# Shaping a minibinder against HapK

The target is the REDY-like protein HapK from Streptosporangiales: MQQNSPCLEPLRSGGAPPEPVPAARRNGEKRVQKVYALYKLKPGVTAEEYVEWSKTVDQEITRRQPCVRSFRVFQLAGSRGGPSPWDVVEDIEVESWDAWQECLTTPEMADVVAGFRKMVDRESAITVFGSEIA

The starting binder has 89 residues: NAIFEIFREAWAELTPQEQQFLRIIYRAFARQAERNPPATLEEAEALIEEIFDRLEAATFFSEEEARELRRVRRVMRRLLRRERRALAQ

Folding the sequences together gives this model.
């Protein structure tokens, strides 16, 4: 029986084989990381259609993921001096950027990714992440 | 474990930037395999391919990042194919 702290190595045997990929440097803290995703909707996608999908698919599934501490989605109304360059911002707090990326590869998130691809102008999309300045 | 050794070998061939992608693929594979263990090399390969597909679908990569991810994928495919041939003999 294997016990070890890295849940990242399910294939390790009772003899402690070397890790095939060095463990990501951990911050050793419970601090969350912020992820901001900004994007426009594809031509033809209405705000109403997006809002319905966001509330019933995206928010329902994403908020249940173990690595997600909070998930809020905002329609952007404008910018100083004009219209907003993006239609939507997602404000996400996750355990880590790596955990968020891993989460996106899971079957549980498949409907979210599919809906995102259907509604979002991918050329407009950016994702940034970071930590609070404290 | 043959899959474990394949990830180690791939890591050694990759640049630091490419290694960051491999880490994500490995972490995703390890977690998902723990929940639903693949029974064969072919099933493990399929899971790895799904993880690559999902990461690419969910992320908009720069041209340079996309090139790096494609190289990581090529290296993994080569090593997995080699292992499949070894088992078939």
């Amino acid at each position: 029986m294997q016990q070890n702290s890295p849940c990242l190595e399910p294939l390790r045997s009772g003899g402690a084989p070397p890790e095939p990929v060095p463990a990501a440097r951990r911050n050793g803290e419970k601090r969350v990381q912020k992820v901001y995703a900004l994007y426009k909707l594809k031509p033809g996608v209405t705000a109403e259609e997006y809002v319905e999908w966001s509330k019933t698919v995206d928010q329902e599934i994403t908020r249940r993921q173990p690595c997600v501490r909070s998930f809020r989605v905002f329609q952007l109304a404008g910018s100083r001096g004009g219209p907003s360059p993006w239609d939507v911002v997602e404000d996400i707090e996750v355990e880590s950027w790596d955990a968020w990326q891993e989460c996106l590869t899971t079957p549980e998130m498949a409907d979210v990714v599919a809906g995102f691809r259907k509604m979002v102008d991918r050329e407009s999309a950016i994702t940034v992440f970071g930590s609070e300045i404290a | 474990n043959a899959i474990f050794e394949i990830f180690r070998e791939a890591w050694a061939e990759l640049t630091p930037q490419e290694q960051q992608f491999l880490r994500i693929i490995y972490r995703a594979f390890a977690r998902q395999a723990e929940r639903n263990p693949p029974a064969t090399l072919e099933e493990a390969e399929a899971l790895i391919e799904e993880i690559f597909d999902r990461l690419e679908a969910a992320t908009f990569f720069s041209e340079e990042e996309a090139r790096e991810l494609r190289r990581v994928r090529r290296v993994m495919r080569r090593l997995l194919r080699r292992e499949r041939r070894a088992l078939a003999q």

The site centres on a helical stretch of the target, where Leu104 and Val113 lie near polar Thr105 and acidic Glu102 and Glu108. Binder helices 2 and 3 cover this stretch, the following loop reaches target Phe116, and helix 1 lies beside the target's N-terminal loop. All structures and binding outcomes here are computed rather than measured.

## Helices 2 and 3 and their surroundings

The first candidate mutates the binder with Leu22Met/Arg35Tyr/Leu55Ile. Leu22 has no lasting target contact, Arg35 pairs with target Glu108, and Leu55 rests against target Thr105. Under these mutations, the interface is predicted to become much weaker. No reliable complex emerges; losing the charge pair is one plausible cause.

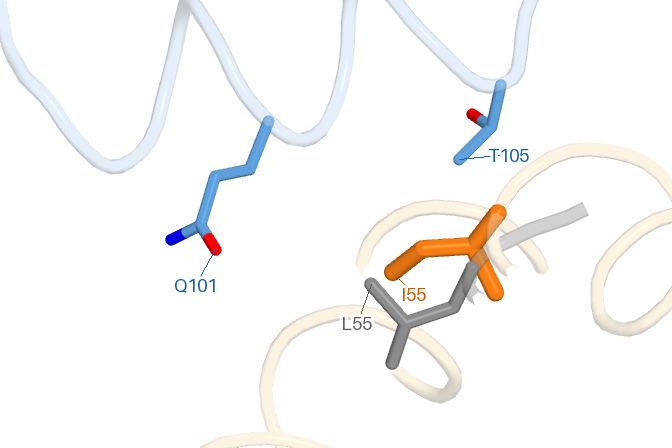
Binder Leu55Ile beside target Gln101 and Thr105, with the old side chain gray, the new one orange and target residues blue. Throughout, dashed lines are the polar contacts of just the one model drawn; the description keeps to bonds found in a majority of the models.

Arg8Leu/Arg35Val/Arg54Ser replaces three arginines. Arg8 has no steady partner, Arg35 binds target Glu108, and Arg54 lies along target Thr105 to Pro107, hydrogen-bonding to the Thr105 backbone. The variant shows greatly reduced predicted binding and cannot be placed confidently. Valine cannot form the salt bridge, and serine is probably too short to replace Arg54.

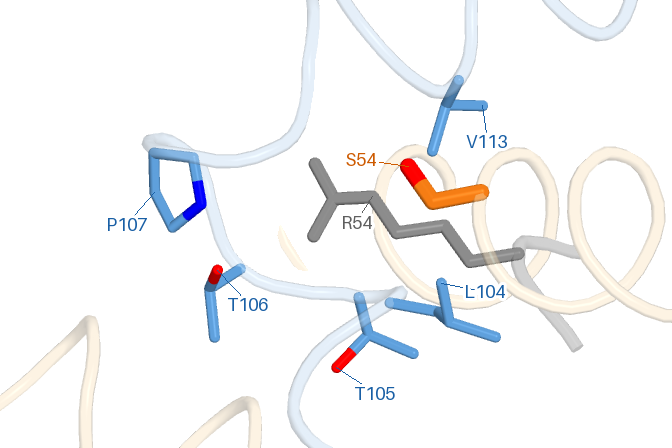
Binder Arg54Ser with target Thr105, Thr106 and Pro107.

In Phe4Asn/Ala30Leu/Ala58Leu, the original Phe4 grazes target Leu11, Ala30 meets target Pro10, and Ala58 meets target Leu104 and Val113. It would seem that these mutations leave predicted affinity lower. The binder shifts: Leu30 only brushes target Leu11, Leu58 reaches only target Leu104, and binder Phe60 leaves target Phe116, Arg122 and Ala125. Added bulk may displace the binder, but no single mutation can be blamed.

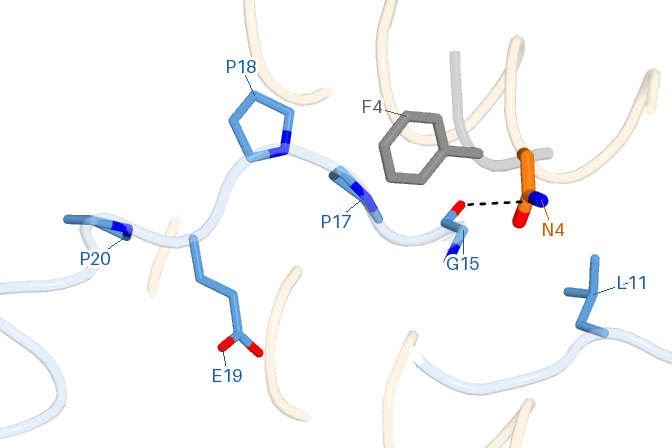
Binder Phe4Asn near target Leu11 and Pro17 to Pro20.

Asn1Phe/Ile51His/Leu55Ser changes the free N-terminus and two helix 3 residues that press on target Thr105. The model suggests that affinity ends up far lower than before. No dependable pose is found, perhaps because histidine and serine make poor cover for the threonine's methyl group.

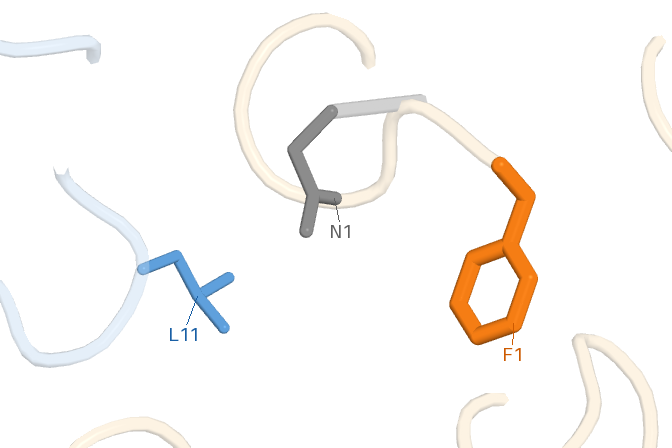
Binder Asn1Phe, laid onto the earlier pose, near target Leu11.

Arg8Val alone changes a helix 1 residue with no steady target contact. The prediction places it about level with the starting design, which is retained. The pose moves, but valine finds no partner either, suggesting that this arginine contributes little.

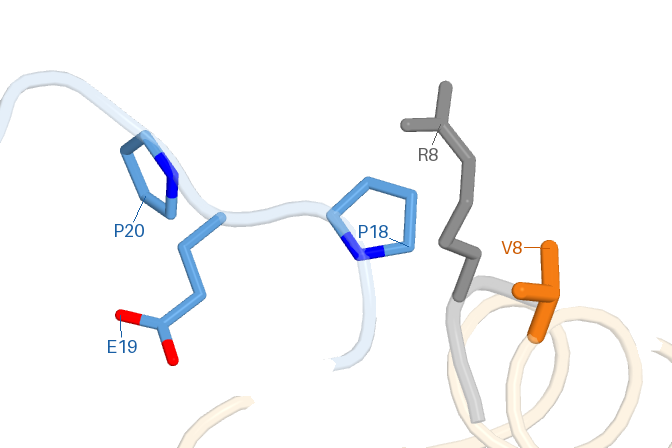
Binder Arg8Val near target Pro18, Glu19 and Pro20.

## The end of helix 3 and the adjoining loop

Next comes Ile24Val/Ala39Gly/Ala58Leu. Ile24 touches target Gln101, Ala39 sits unengaged in a loop, and Ala58 faces target Leu104 and Val113. Under these mutations, the interface is expected to become stronger, and this becomes the best design so far.

Val24 keeps its partner, and Gly39 brushes target Ser5 and Leu8. In a shifted pose, Leu58 nestles among target Leu104, Met109, Val112, Val113 and Phe116. Filling this hydrophobic pocket is a likely benefit, although the same leucine appeared in a weaker candidate, so its value may depend on the accompanying mutations.

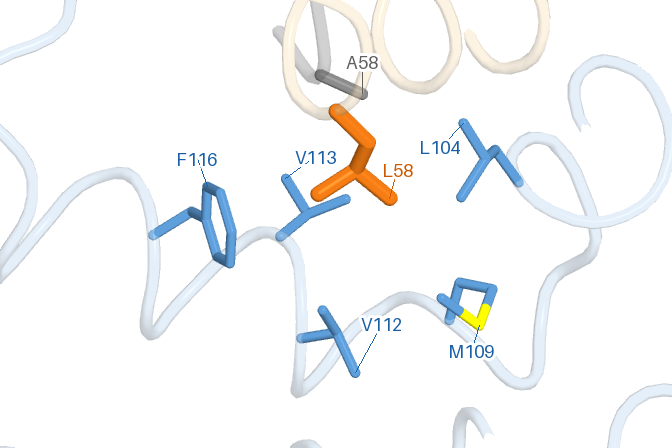
Binder Ala58Leu among target Leu104, Met109, Val112, Val113 and Phe116.

Thr59Ala trims a loop residue that leans on target Trp97. The variant shows improved predicted binding and is carried forward. The backbone of Ala59 now hydrogen-bonds to target Thr127, taking over from binder Phe60. Removing the branched side chain may let the loop settle better against the target strand.

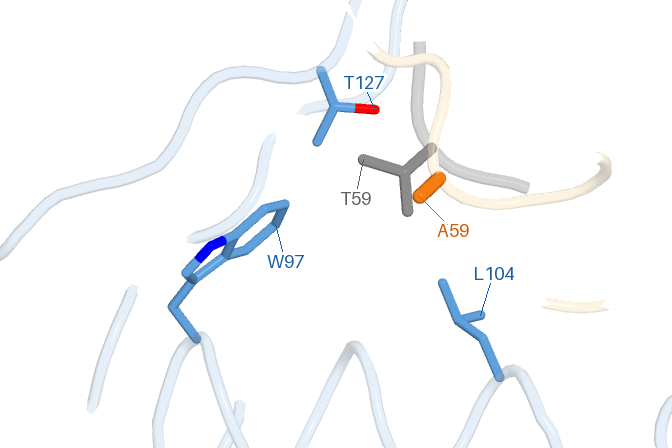
Binder Thr59Ala with target Trp97, Leu104 and Thr127.

Pro38Trp/Arg54Leu/Leu58Asn changes a non-contacting loop proline, the arginine bonded to the backbone of target Thr105 and Thr106, and the pocket leucine. These mutations appear to leave computed affinity far lower, with no trustworthy pose. Leucine's side chain cannot donate those hydrogen bonds, and asparagine brings an amide to a greasy pocket; either could be responsible.

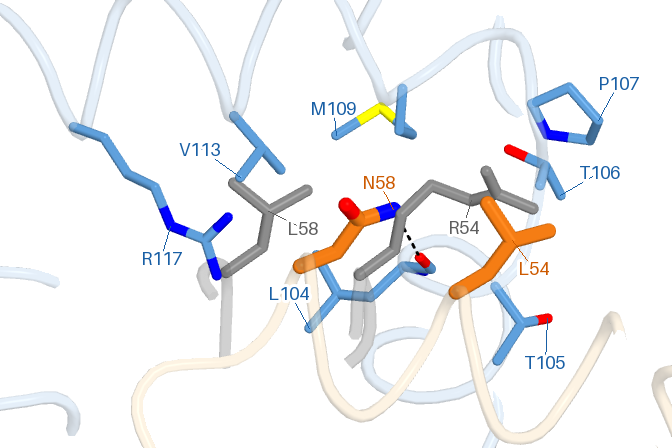
Binder Arg54Leu and Leu58Asn with target Leu104 to Pro107, Met109 and Val113.

## Helix 1 and the loop around position 60

In Trp11Leu/Ala33Asp/Thr40Leu, only Trp11 starts with a partner, target Pro18. The model suggests that affinity falls far below its previous level. None of the new residues holds the target, the pose shifts, and binder Arg35 loses target Glu108. Lost ring stacking on proline may matter, as may a new negative charge near Arg35.

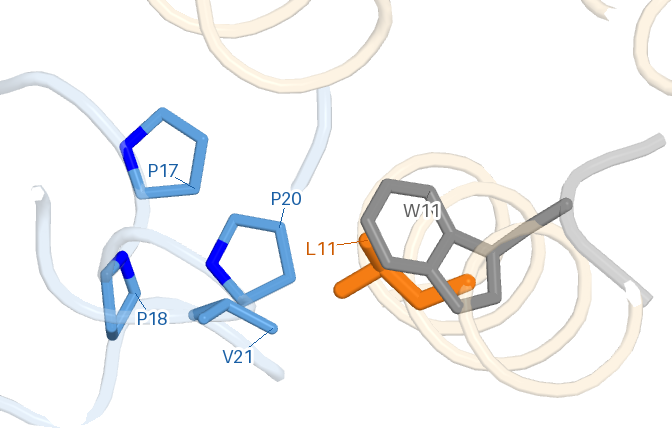
Binder Trp11Leu near target Pro17, Pro18, Pro20 and Val21.

Ala2Val/Phe4Asn/Phe60Leu alters unengaged Ala2, Phe4, which skims target Ala16, and Phe60, which contacts target Ala37, Tyr39, Phe116, Arg122, Ala125 and Ile126. The prediction places it above the best design so far, and all three mutations are kept.

Leu60 retains target Tyr39, Phe116 and Ala125 and bonds through its backbone to target Thr127. Val2 stays free, while binder Asn4 and Arg8 meet target Pro20, and binder Trp11 moves to target Pro22. The gain could come from either region.

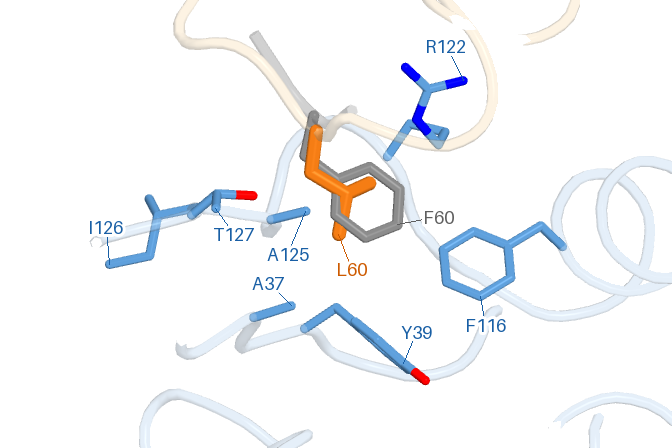
Binder Phe60Leu with target Tyr39, Phe116, Ala125 and Thr127.

Arg31Lys/Glu45Ala/Leu60Asn changes that loop leucine, the non-contacting Glu45, and Arg31, which pairs with target Glu102. Under these mutations, the modelled interface becomes much weaker. Yet Lys31 keeps the salt bridge, Ala45 stays free, and Asn60 contacts target Phe116, Ala125 and Ile126 while bonding to Thr127. Binder Ala28 and Phe61 lose target Thr105 and Gln101, respectively, but the contacts hardly explain so large a drop.

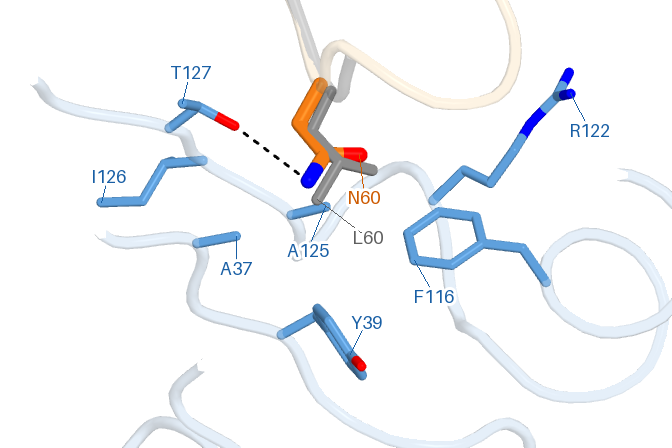
Binder Leu60Asn with target Phe116 and Ala125 to Thr127.

## Around target Leu104 and Thr105

Arg31Lys/Ala57Leu/Leu58Ala alters the same partner of target Glu102, enlarges Ala57 beside target Val113, and shrinks the pocket leucine. The variant shows reduced predicted binding. Lys31 keeps its bridge and Leu57 meets target Arg117, but Ala58 reaches only target Leu104, and binder Arg54 loses its bond to target Thr106. An underfilled pocket is a likely cause, though Lys31, shared with the previous candidate, is also suspect.

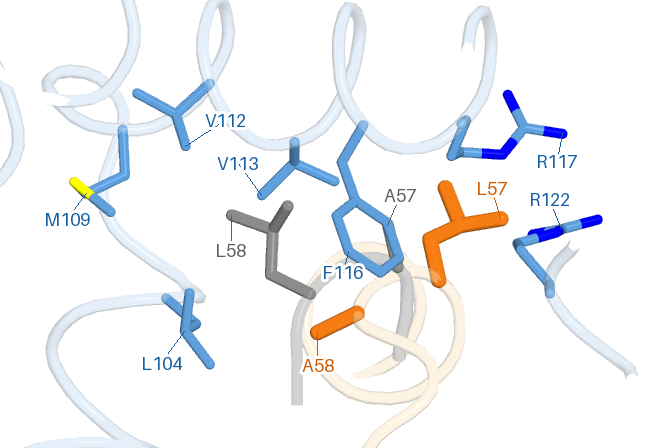
Binder Leu58Ala and Ala57Leu with target Leu104, Val113, Phe116 and Arg117.

In Ala28Ser/Leu55Phe/Leu60Asn, Ala28 starts against target Thr105, Leu55 against target Gln101 and Thr105, and Leu60 against target Tyr39, Phe116 and Ala125. It would seem that the combination leaves predicted affinity higher, and it is carried forward.

As the pose adjusts, Ser28 hydrogen-bonds to target Thr105, Phe55 keeps the leucine's partners, and Asn60 again bonds to target Thr127. A hydroxyl and a broad ring may suit the two sides of Thr105, one polar and one nonpolar. Asn60 has now accompanied both a gain and a loss, so its own effect is unresolved.

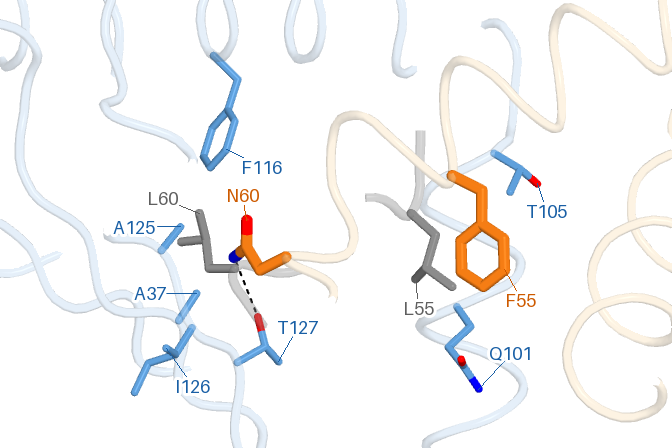
Binder Leu60Asn and Leu55Phe with target Gln101, Thr105, Phe116 and Thr127.

## Helix 1 and the charged face of helix 2

Ala12Gly removes a helix 1 methyl group with no regular target contact. The model suggests that affinity stays about where it was, and the mutation is not kept. Gly12 has no partner either, though a shift brings binder Ile3 against target Leu11.

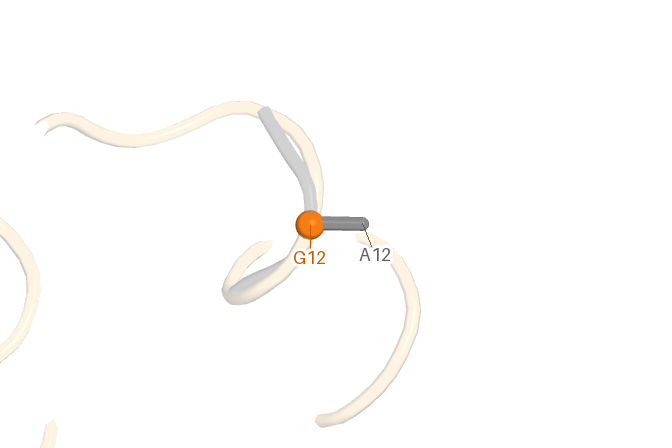
Binder Ala12Gly, with the old binder laid onto the new pose and no target residue close enough to draw.

Phe7Trp/Arg27Glu/Arg31Phe changes unengaged Phe7 and both arginines paired with target Glu102. The prediction places it far below the best design so far, without a credible bound arrangement. Neither replacement can form those salt bridges, and Glu27 probably repels the target's carboxylate.

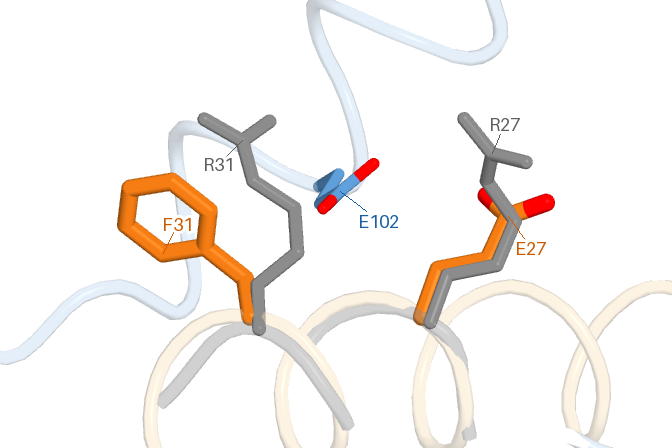
Binder Arg27Glu and Arg31Phe, laid onto the earlier pose, beside target Glu102.

In Asn4His/Arg8Lys/Arg31Pro, Asn4 initially brushes target Cys7 and Glu9, Arg8 grazes target Leu11, and Arg31 pairs with target Glu102. Under these mutations, the interface is predicted to become much weaker. His4 skims target Pro18 and Glu19, and Lys8 meets target Pro20, but Pro31 has no steady partner. Proline removes the charge and probably distorts helix 2.

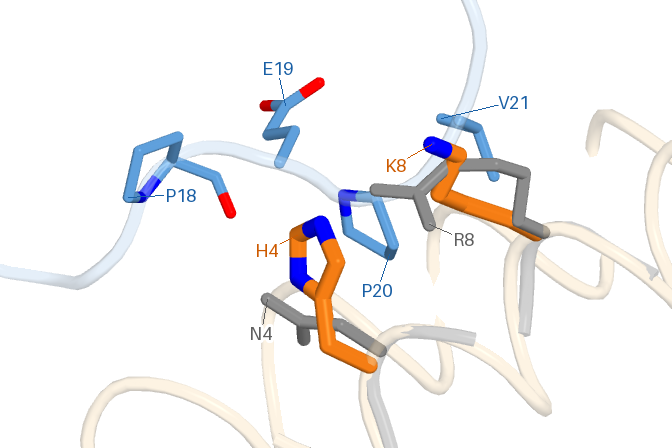
Binder Asn4His and Arg8Lys near target Pro18 to Val21, with the old binder laid onto the new pose.

## The whole interface

The best design overall carries Ala2Val/Phe4Asn/Ile24Val/Ala28Ser/Ala39Gly/Leu55Phe/Ala58Leu/Thr59Ala/Phe60Asn. It is predicted to bind far better than the start, with a confidently modelled interface.

Its sequence is: NVINEIFREAWAELTPQEQQFLRVIYRSFARQAERNPPGTLEEAEALIEEIFDRFEALANFSEEEARELRRVRRVMRRLLRRERRALAQ

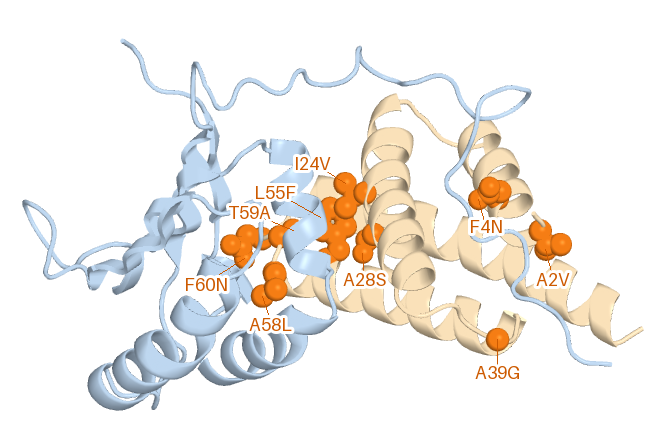
The final complex, with the target pale blue, the binder pale orange and side chains that differ from the start as orange spheres.

The predictions favor leucine at binder position 58, provided the pose seats it in the pocket between target Leu104 and Phe116. Around target Thr105, they favor nonpolar Ile51 and Phe55 together with hydrogen-bonding Ser28 and Arg54. Binder arginines 27, 31 and 35 complement target Glu102 and Glu108. In the binder loop, alanine beats threonine at 59, the only gain traced to a single mutation, while position 60 can hold leucine or asparagine in suitable combinations.

The predictions argue against removing those arginines, making position 58 small or polar, and putting proline in helix 2. Replacing Trp11, or even using lysine at 31, also warrants caution. Each warning rests on mutations made in groups, so individual blame remains an inference.